Fitting a helical minibinder to a hydrophobic patch on serine O-acetyltransferase

A surface rich in aliphatic and aromatic side chains, with a few lysines among them, poses a problem of shape and charge. A binder has to cover the oily groups without gaps or collisions, and without burying a charge that lacks a partner. The target here, bacterial serine O-acetyltransferase, offered such a site, mostly on helices. All structures and binding outcomes below were computed, and none was tested by experiment.

Target sequence: MGDKFIIVCLWMRKIYGLRKISYLILKMIGVEIPLTVQIGRDVVLAHWATGLVIHGSTIIGNNVTIYQGVTIGRADVNRNRHRKIRIEIQDGAILCAGAKILCAGDELIVGQYSVVGANSVLLNSTEKRSVWAGIPATKISQA

Starting binder, 63 residues in three helices: SDETFKEVAKLMLELYFAMKNGEDAEEQAQKLIDFVLKNAKDSEKEEVSEAANSFMNMIKADQ

Predicted structure:
């Protein structure tokens, strides 16, 4: 049910005259997705996207699934906080509930079809089709 | 305009609460879609119509 409302918001986000409304509605329900974030097709933001916070320099590919409580952000806020970063969540990736995707360098890429486990803290890019978990996250399998 | 912006926001919130409360949201979704289509720029109408049909099919499948 909540997934369908979020789909409406993502749909309206792609329409120029409606994207600001979509952003404001999402923000009212506790979902922070800046208008600078690019979002591909068939993206699922599960469980009302509750508590989802996404850094503005993020690119989300197609068929990505992001569970509630995920944070995508910077790891280096106490240094070089003005430095440009790029965060990419590639096609088919799955970010499980509460995962923290934190870019410490110039770039962090969650590879195609990779999985970041629940409540994990990912500080490094993943290989495609790999599964990462823990604090800090390490590769635990290759799919 | 301000009036259009406020009405879209109102319709979205009505849809939000209908869905959150587990209520039949088809009427609210149709109201939102009708208003958006009525006020869409001509250059956007076809894209908006396609997306609206896909969304309504998804709502009806759940009911």
């Amino acid at each position: 049910m909540g997934d369908k409302f979020i789909i409406v918001c993502l749909w309206m986000r792609k329409i120029y005259g409606l994207r600001k409304i979509s952003y404001l509605i999402l923000k009212m329900i506790g979902v922070e997705i800046p208008l600078t974030v690019q979002i591909g097709r068939d993206v699922v933001l599960a469980h009302w996207a509750t508590g989802l916070v996404i850094h503005g320099s993020t690119i989300i590919g197609n068929n990505v699934t992001i569970y509630q409580g995920v944070t995508i952000g910077r790891a280096d806020v106490n240094r070089n906080r003005h430095r440009k970063i790029r965060i990419e969540i590639q096609d088919g990736a799955i970010l499980c509930a509460g995962a923290k995707i934190l870019c410490a360098g110039d770039e962090l890429i969650v590879g195609q079809y990779s999985v970041v486990g629940a409540n994990s803290v990912l500080l490094n890019s993943t290989e495609k089709r790999s599964v990462w978990a823990g604090i800090p996250a390490t590769k635990i399998s290759q799919a | 305009s301000d009036e259009t912006f406020k009405e879209v926001a109102k319709l979205m919130l009505e849809l939000y609460f209908a869905m959150k409360n587990g209520e039949d949201a088809e009427e609210q979704a149709q109201k939102l879609i009708d208003f958006v289509l009525k006020n869409a720029k001509d250059s956007e109408k076809e894209e908006v119509s396609e997306a609206a049909n896909s969304f309504m099919n998804m709502i009806k499948a759940d009911q």

Each variant was made from, and compared with, the best design so far, called the parent. Residues belong to the binder unless marked as the target's.

The first variant combined M12A and E44G. M12, on helix 1, lay against target M12 and I25, while E44, on helix 3, grazed target I15, Y16 and G17. It was predicted to bind worse. No reliable binding arrangement emerged, perhaps because alanine left a hollow and glycine loosened its helix.

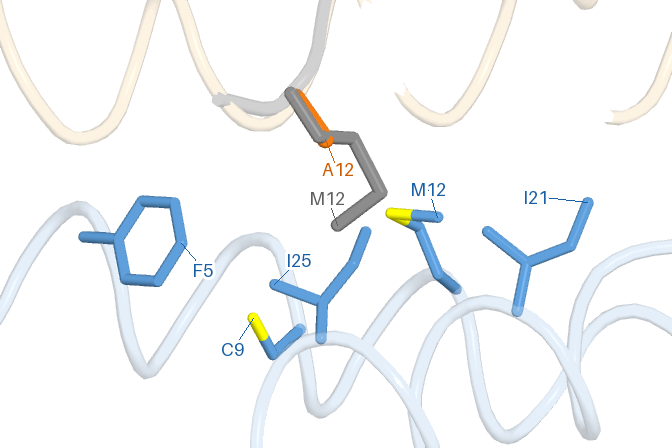
M12A among target F5, C9, M12, I21 and I25, with the old side chain gray, the new one orange and target residues blue. Throughout, dashed lines are the polar contacts of just the one model drawn; only those that persist from model to model count as bonds in the text.

Next came A9S and Y16V, both on helix 1. A9 brushed target I21 and I25, and Y16 rested among target F5, I29 and W48. The calculation disfavored the pair and left the binder's placement uncertain. Valine probably could not span the surface that tyrosine had covered.

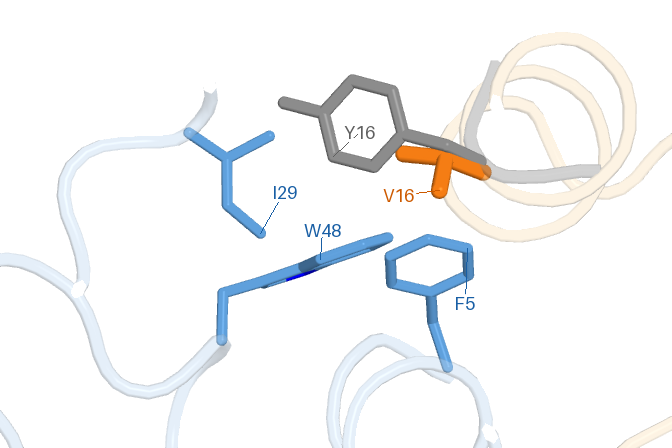
Y16V, overlaid on the parent's pose, with target F5, I29 and W48.

Y16I changed the same tyrosine, together with A51L and D62E on helix 3. A51 touched target W11, and D62 formed a salt bridge with target K4. These edits were expected to hurt. Without a dependable model of the complex, the cause stayed open, though isoleucine, like valine, lacks a broad ring.

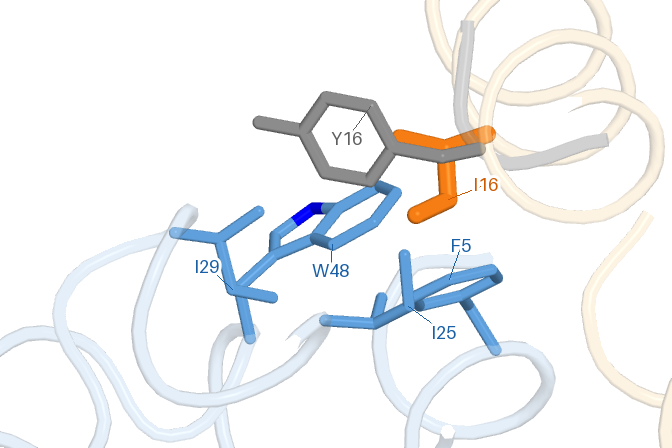
Y16I, overlaid on the parent's pose, with target F5, I25, I29 and W48.

Another variant carried L15H, E44D and M58R. L15 contacted target F5, E44 skimmed the target loop around Y16, and M58 lay along target K4 and I7. It was expected to be a weaker binder, and it found no convincing position. Histidine may have been too polar for the phenyl ring, and arginine may have repelled the lysine.

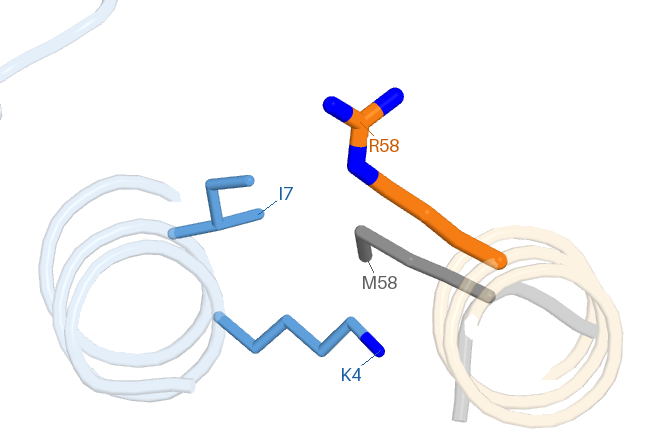
M58R, overlaid on the parent's pose, with target K4 and I7.

K20R was paired with N39V. K20, on helix 1, leaned on target W48, whereas N39, on helix 2, had no lasting target contact. This variant was predicted to bind better and became the parent. R20 still met target W48, and V39 stayed clear of the target. Arginine's flat guanidinium group can stack on tryptophan, but the unchanged contacts did not explain the gain or show which edit supplied it.

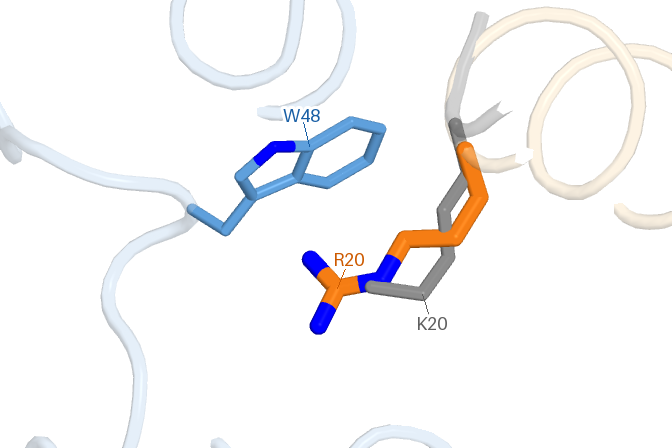
K20R beside target W48.

M12L and A51E followed, changing the methionine against target M12 and I25 and the alanine against target W11. The calculation strongly disfavored them. It gave no trustworthy pose, so one can only suspect that the branched leucine or the larger, charged glutamate fitted poorly in this parent.

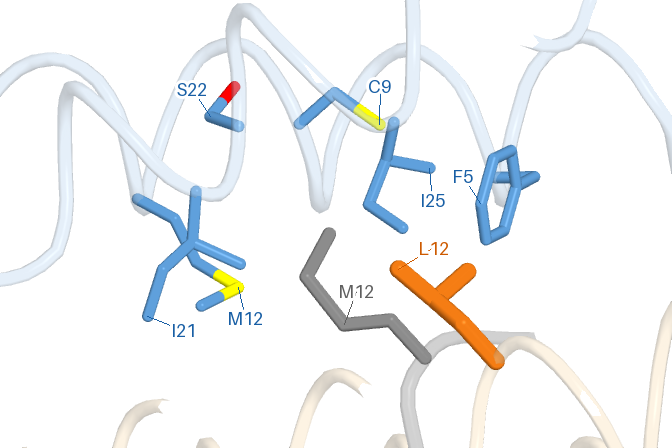
M12L, overlaid on the parent's pose, with target F5, C9, M12 and I25.

Y16F removed the hydroxyl from the ring amid target F5, I29 and W48, and M58W enlarged the side chain on target K4 and I7. Predicted binding was much worse, with no clear docking geometry. The lost hydroxyl, the bulky indole or both could have been responsible.

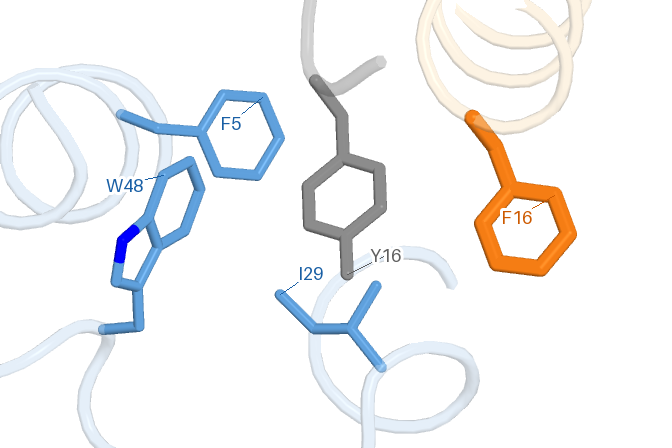
Y16F, overlaid on the parent's pose, with target F5, I29 and W48.

M12L and A51E then returned alongside V48A. In the parent, M12 still met target M12 and I25, A51 met target W11, and V48, a helical turn away, touched target W11 and I15. The trio was predicted to stabilize the complex greatly, and all three edits were carried forward. L12 kept methionine's partners and added target F5. A48 sat against target W11 and hydrogen-bonded to it through the binder's backbone, while E51 touched the same ring and formed a salt bridge with target K14. Along helix 1, V8 gained target M12, L15 gained target V8, and M19 gained target K4.

Only V48A separated this variant from the disfavored M12L and A51E pair, so it made the difference in that setting, although it was never tried alone. The smaller side chain probably let helix 3 settle closer to target W11, bringing the other contacts within reach. The value of an edit can depend on its neighbors.

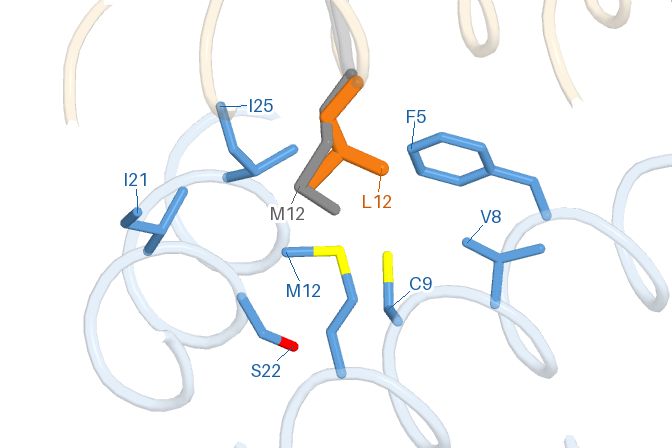
M12L among target F5, V8, C9, M12 and I25.

A9T and V36R altered an alanine at the fringe of target I21 and a helix 2 valine resting on target W11 and L18. The result was expected to be a far weaker binder and could not be placed with confidence. A long, charged arginine plausibly disrupted that hydrophobic contact, though threonine, a poor helix former, may have contributed.

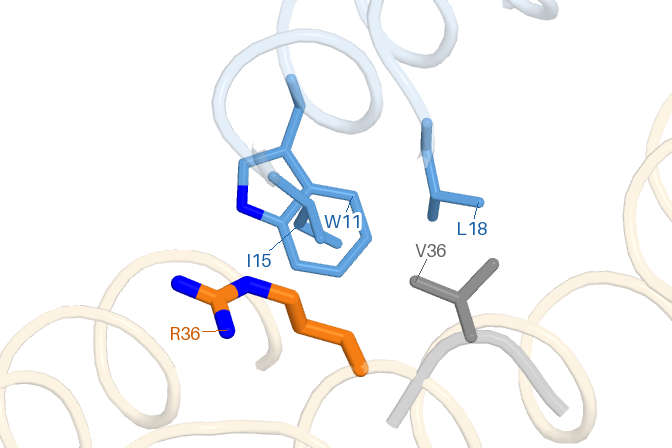
V36R near target W11, I15 and L18.

R20K, E51K and A52G came together. R20 lay on target W48, E51 and A52 both touched target W11, and E51 also paired with target K14. The set was predicted to destabilize the complex severely, and no well-defined interface remained. The charge reversal likely turned attraction to target K14 into repulsion, while glycine removed a methyl group from beside the indole.

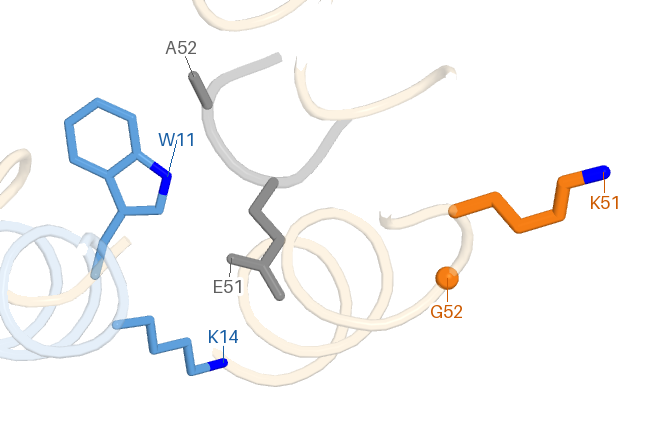
E51K and A52G, overlaid on the parent's pose, with target W11 and K14.

L13Y, R20F and V36T replaced the leucine on target I25, the arginine on target W48 and the valine on target W11 and L18. These edits were expected to hurt badly. The new contacts were too uncertain to read, but tyrosine and threonine may both have brought hydroxyls into oily surroundings.

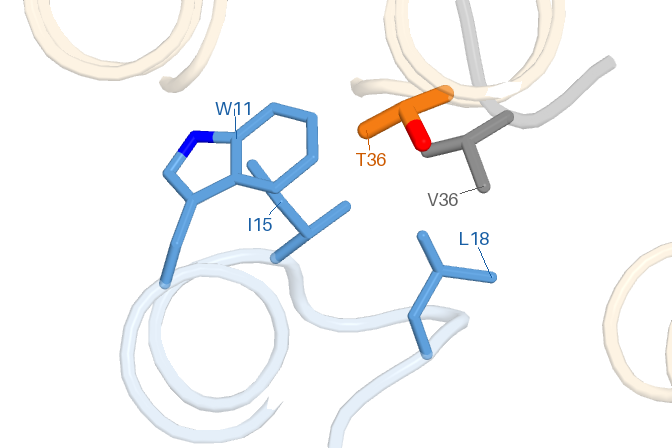
V36T near target W11, I15 and L18.

V8M was combined with K41F. V8 contacted target M12 and I21, and K41, in a loop, leaned on target Y16. This variant was predicted to bind much worse. Yet M8 kept both partners and reached target L18, as did V39, and F41 stayed on target Y16. The contacts did not explain the loss, a reminder that touching more residues need not mean fitting better.

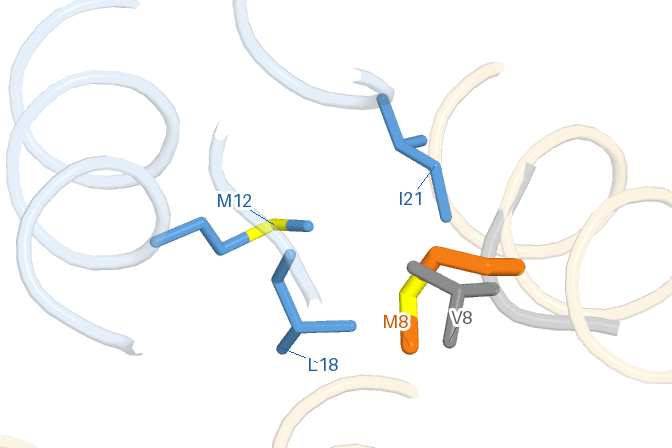
V8M beside target M12, L18 and I21.

A25P on helix 2 and S49A on helix 3 changed residues with no consistent target contact. The calculation favored the variant, which became the parent. P25 now touched target M1, A49 remained out of contact, and K41 let go of target Y16. Proline may have added a small hydrophobic contact and alanine may have steadied its helix, but their effects were not separated.

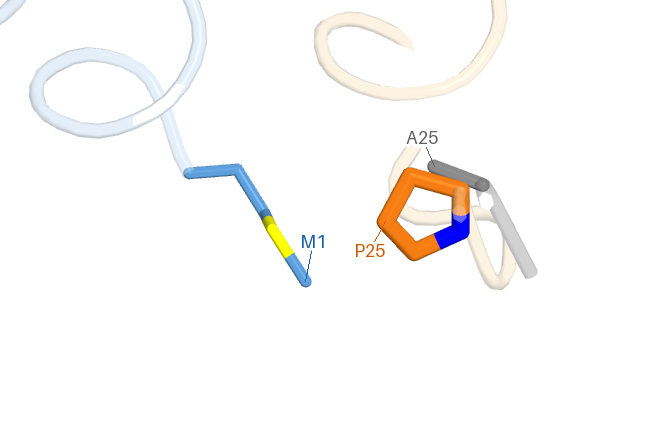
A25P beside target M1.

L13F and Y16F placed phenylalanines where leucine had met target I25 and tyrosine had met target F5, I29 and W48. The pair was predicted to destabilize the complex. F13 found no regular partner, and F16 retained only target F5. This stretch of helix 1 seemed to sit less snugly, whether from the added bulk or the missing hydroxyl.

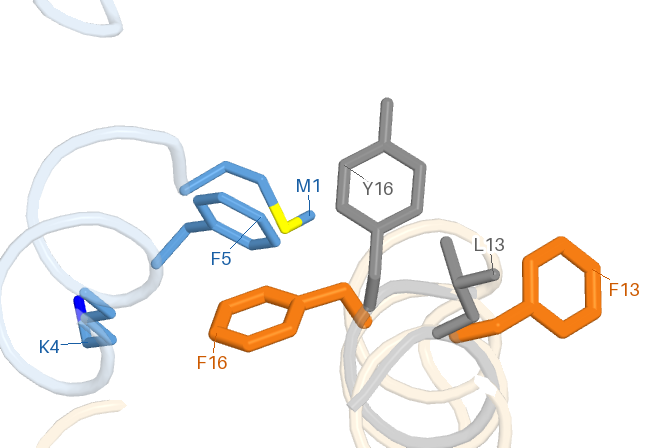
Y16F and L13F with target M1, K4 and F5, the parent overlaid on the variant's pose.

L13V, A48I and M58W changed the leucine on target I25, the alanine hydrogen-bonded to target W11 and the methionine on target K4 and I7. A much weaker binder was expected. V13 hardly reached target I25, while W58 kept methionine's partners. I48 touched target W11 and I15 but lacked the backbone hydrogen bond. Although E51 gained a hydrogen bond to target W11, and A9 and K41 picked up contacts, I33 and V36 lost that tryptophan and V8 lost target M12. Bulk at position 48 may have wedged the surfaces apart, consistent with the earlier effect of trimming valine.

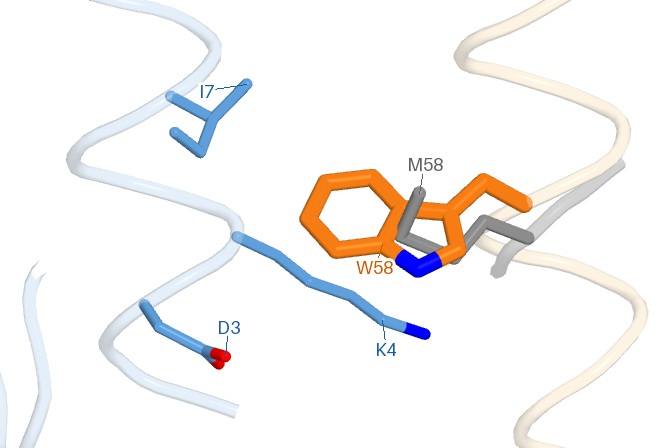
M58W near target D3, K4 and I7.

T4A, V36A and E51V were also tried. T4 had no persistent target partner, V36 touched target W11 and L18, and E51 engaged target W11 and K14. The variant was heavily disfavored by the calculation. A4 stayed out of contact, A36 only grazed target M12, I15 and L18, and V51 kept target W11 without the salt bridge. Contacts elsewhere shifted both ways, with V39 gaining target L18 while F55 and M58 lost target I7. The missing charge pair and thinner packing at position 36 were the likeliest costs.

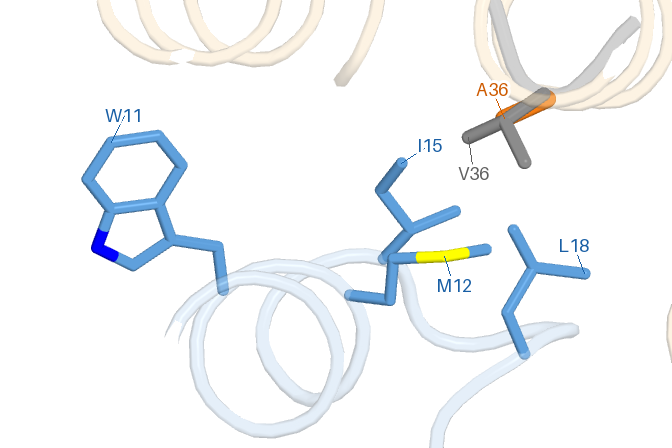
V36A near target W11, M12, I15 and L18.

The best design overall carried M12L, K20R, A25P, N39V, V48A, S49A and A51E, and was predicted to bind far better than the starting binder.

Final sequence: SDETFKEVAKLLLELYFAMRNGEDPEEQAQKLIDFVLKVAKDSEKEEAAEEANSFMNMIKADQ

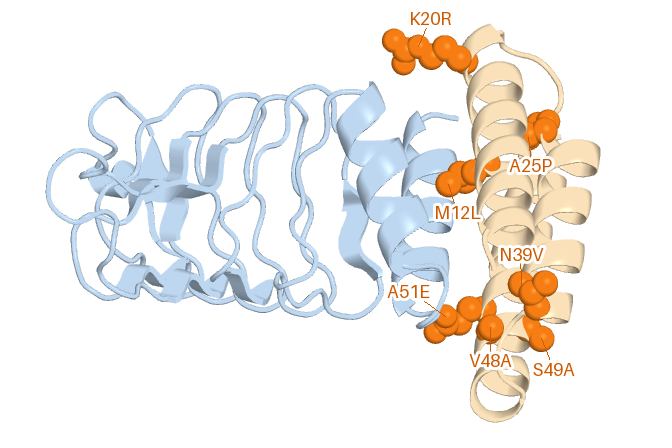
The whole final complex, with the target pale blue, the binder pale orange and side chains that differ from the start as orange spheres.

For this target, the predictions favored a close-fitting hydrophobic face with acidic partners for the lysines. On helix 1, F5, V8, L12, L13, L15 and M19 covered the patch around target F5, M12, I21 and I25, while Y16 and R20 met target W48. Target W11 was surrounded by I33, V36, A48, E51 and A52, with the clearest evidence supporting a small side chain at position 48. F55 and M58 covered target K4 and I7, and E51 and D62 paired with target K14 and K4, respectively.

The calculation disfavored variants that replaced Y16, put bulk at position 48, removed the acid at 51, exchanged V36 for something polar or smaller, or put arginine or tryptophan at 58. Those edits all came with others, so each is a caution drawn from predicted combinations and may not hold for the edit alone.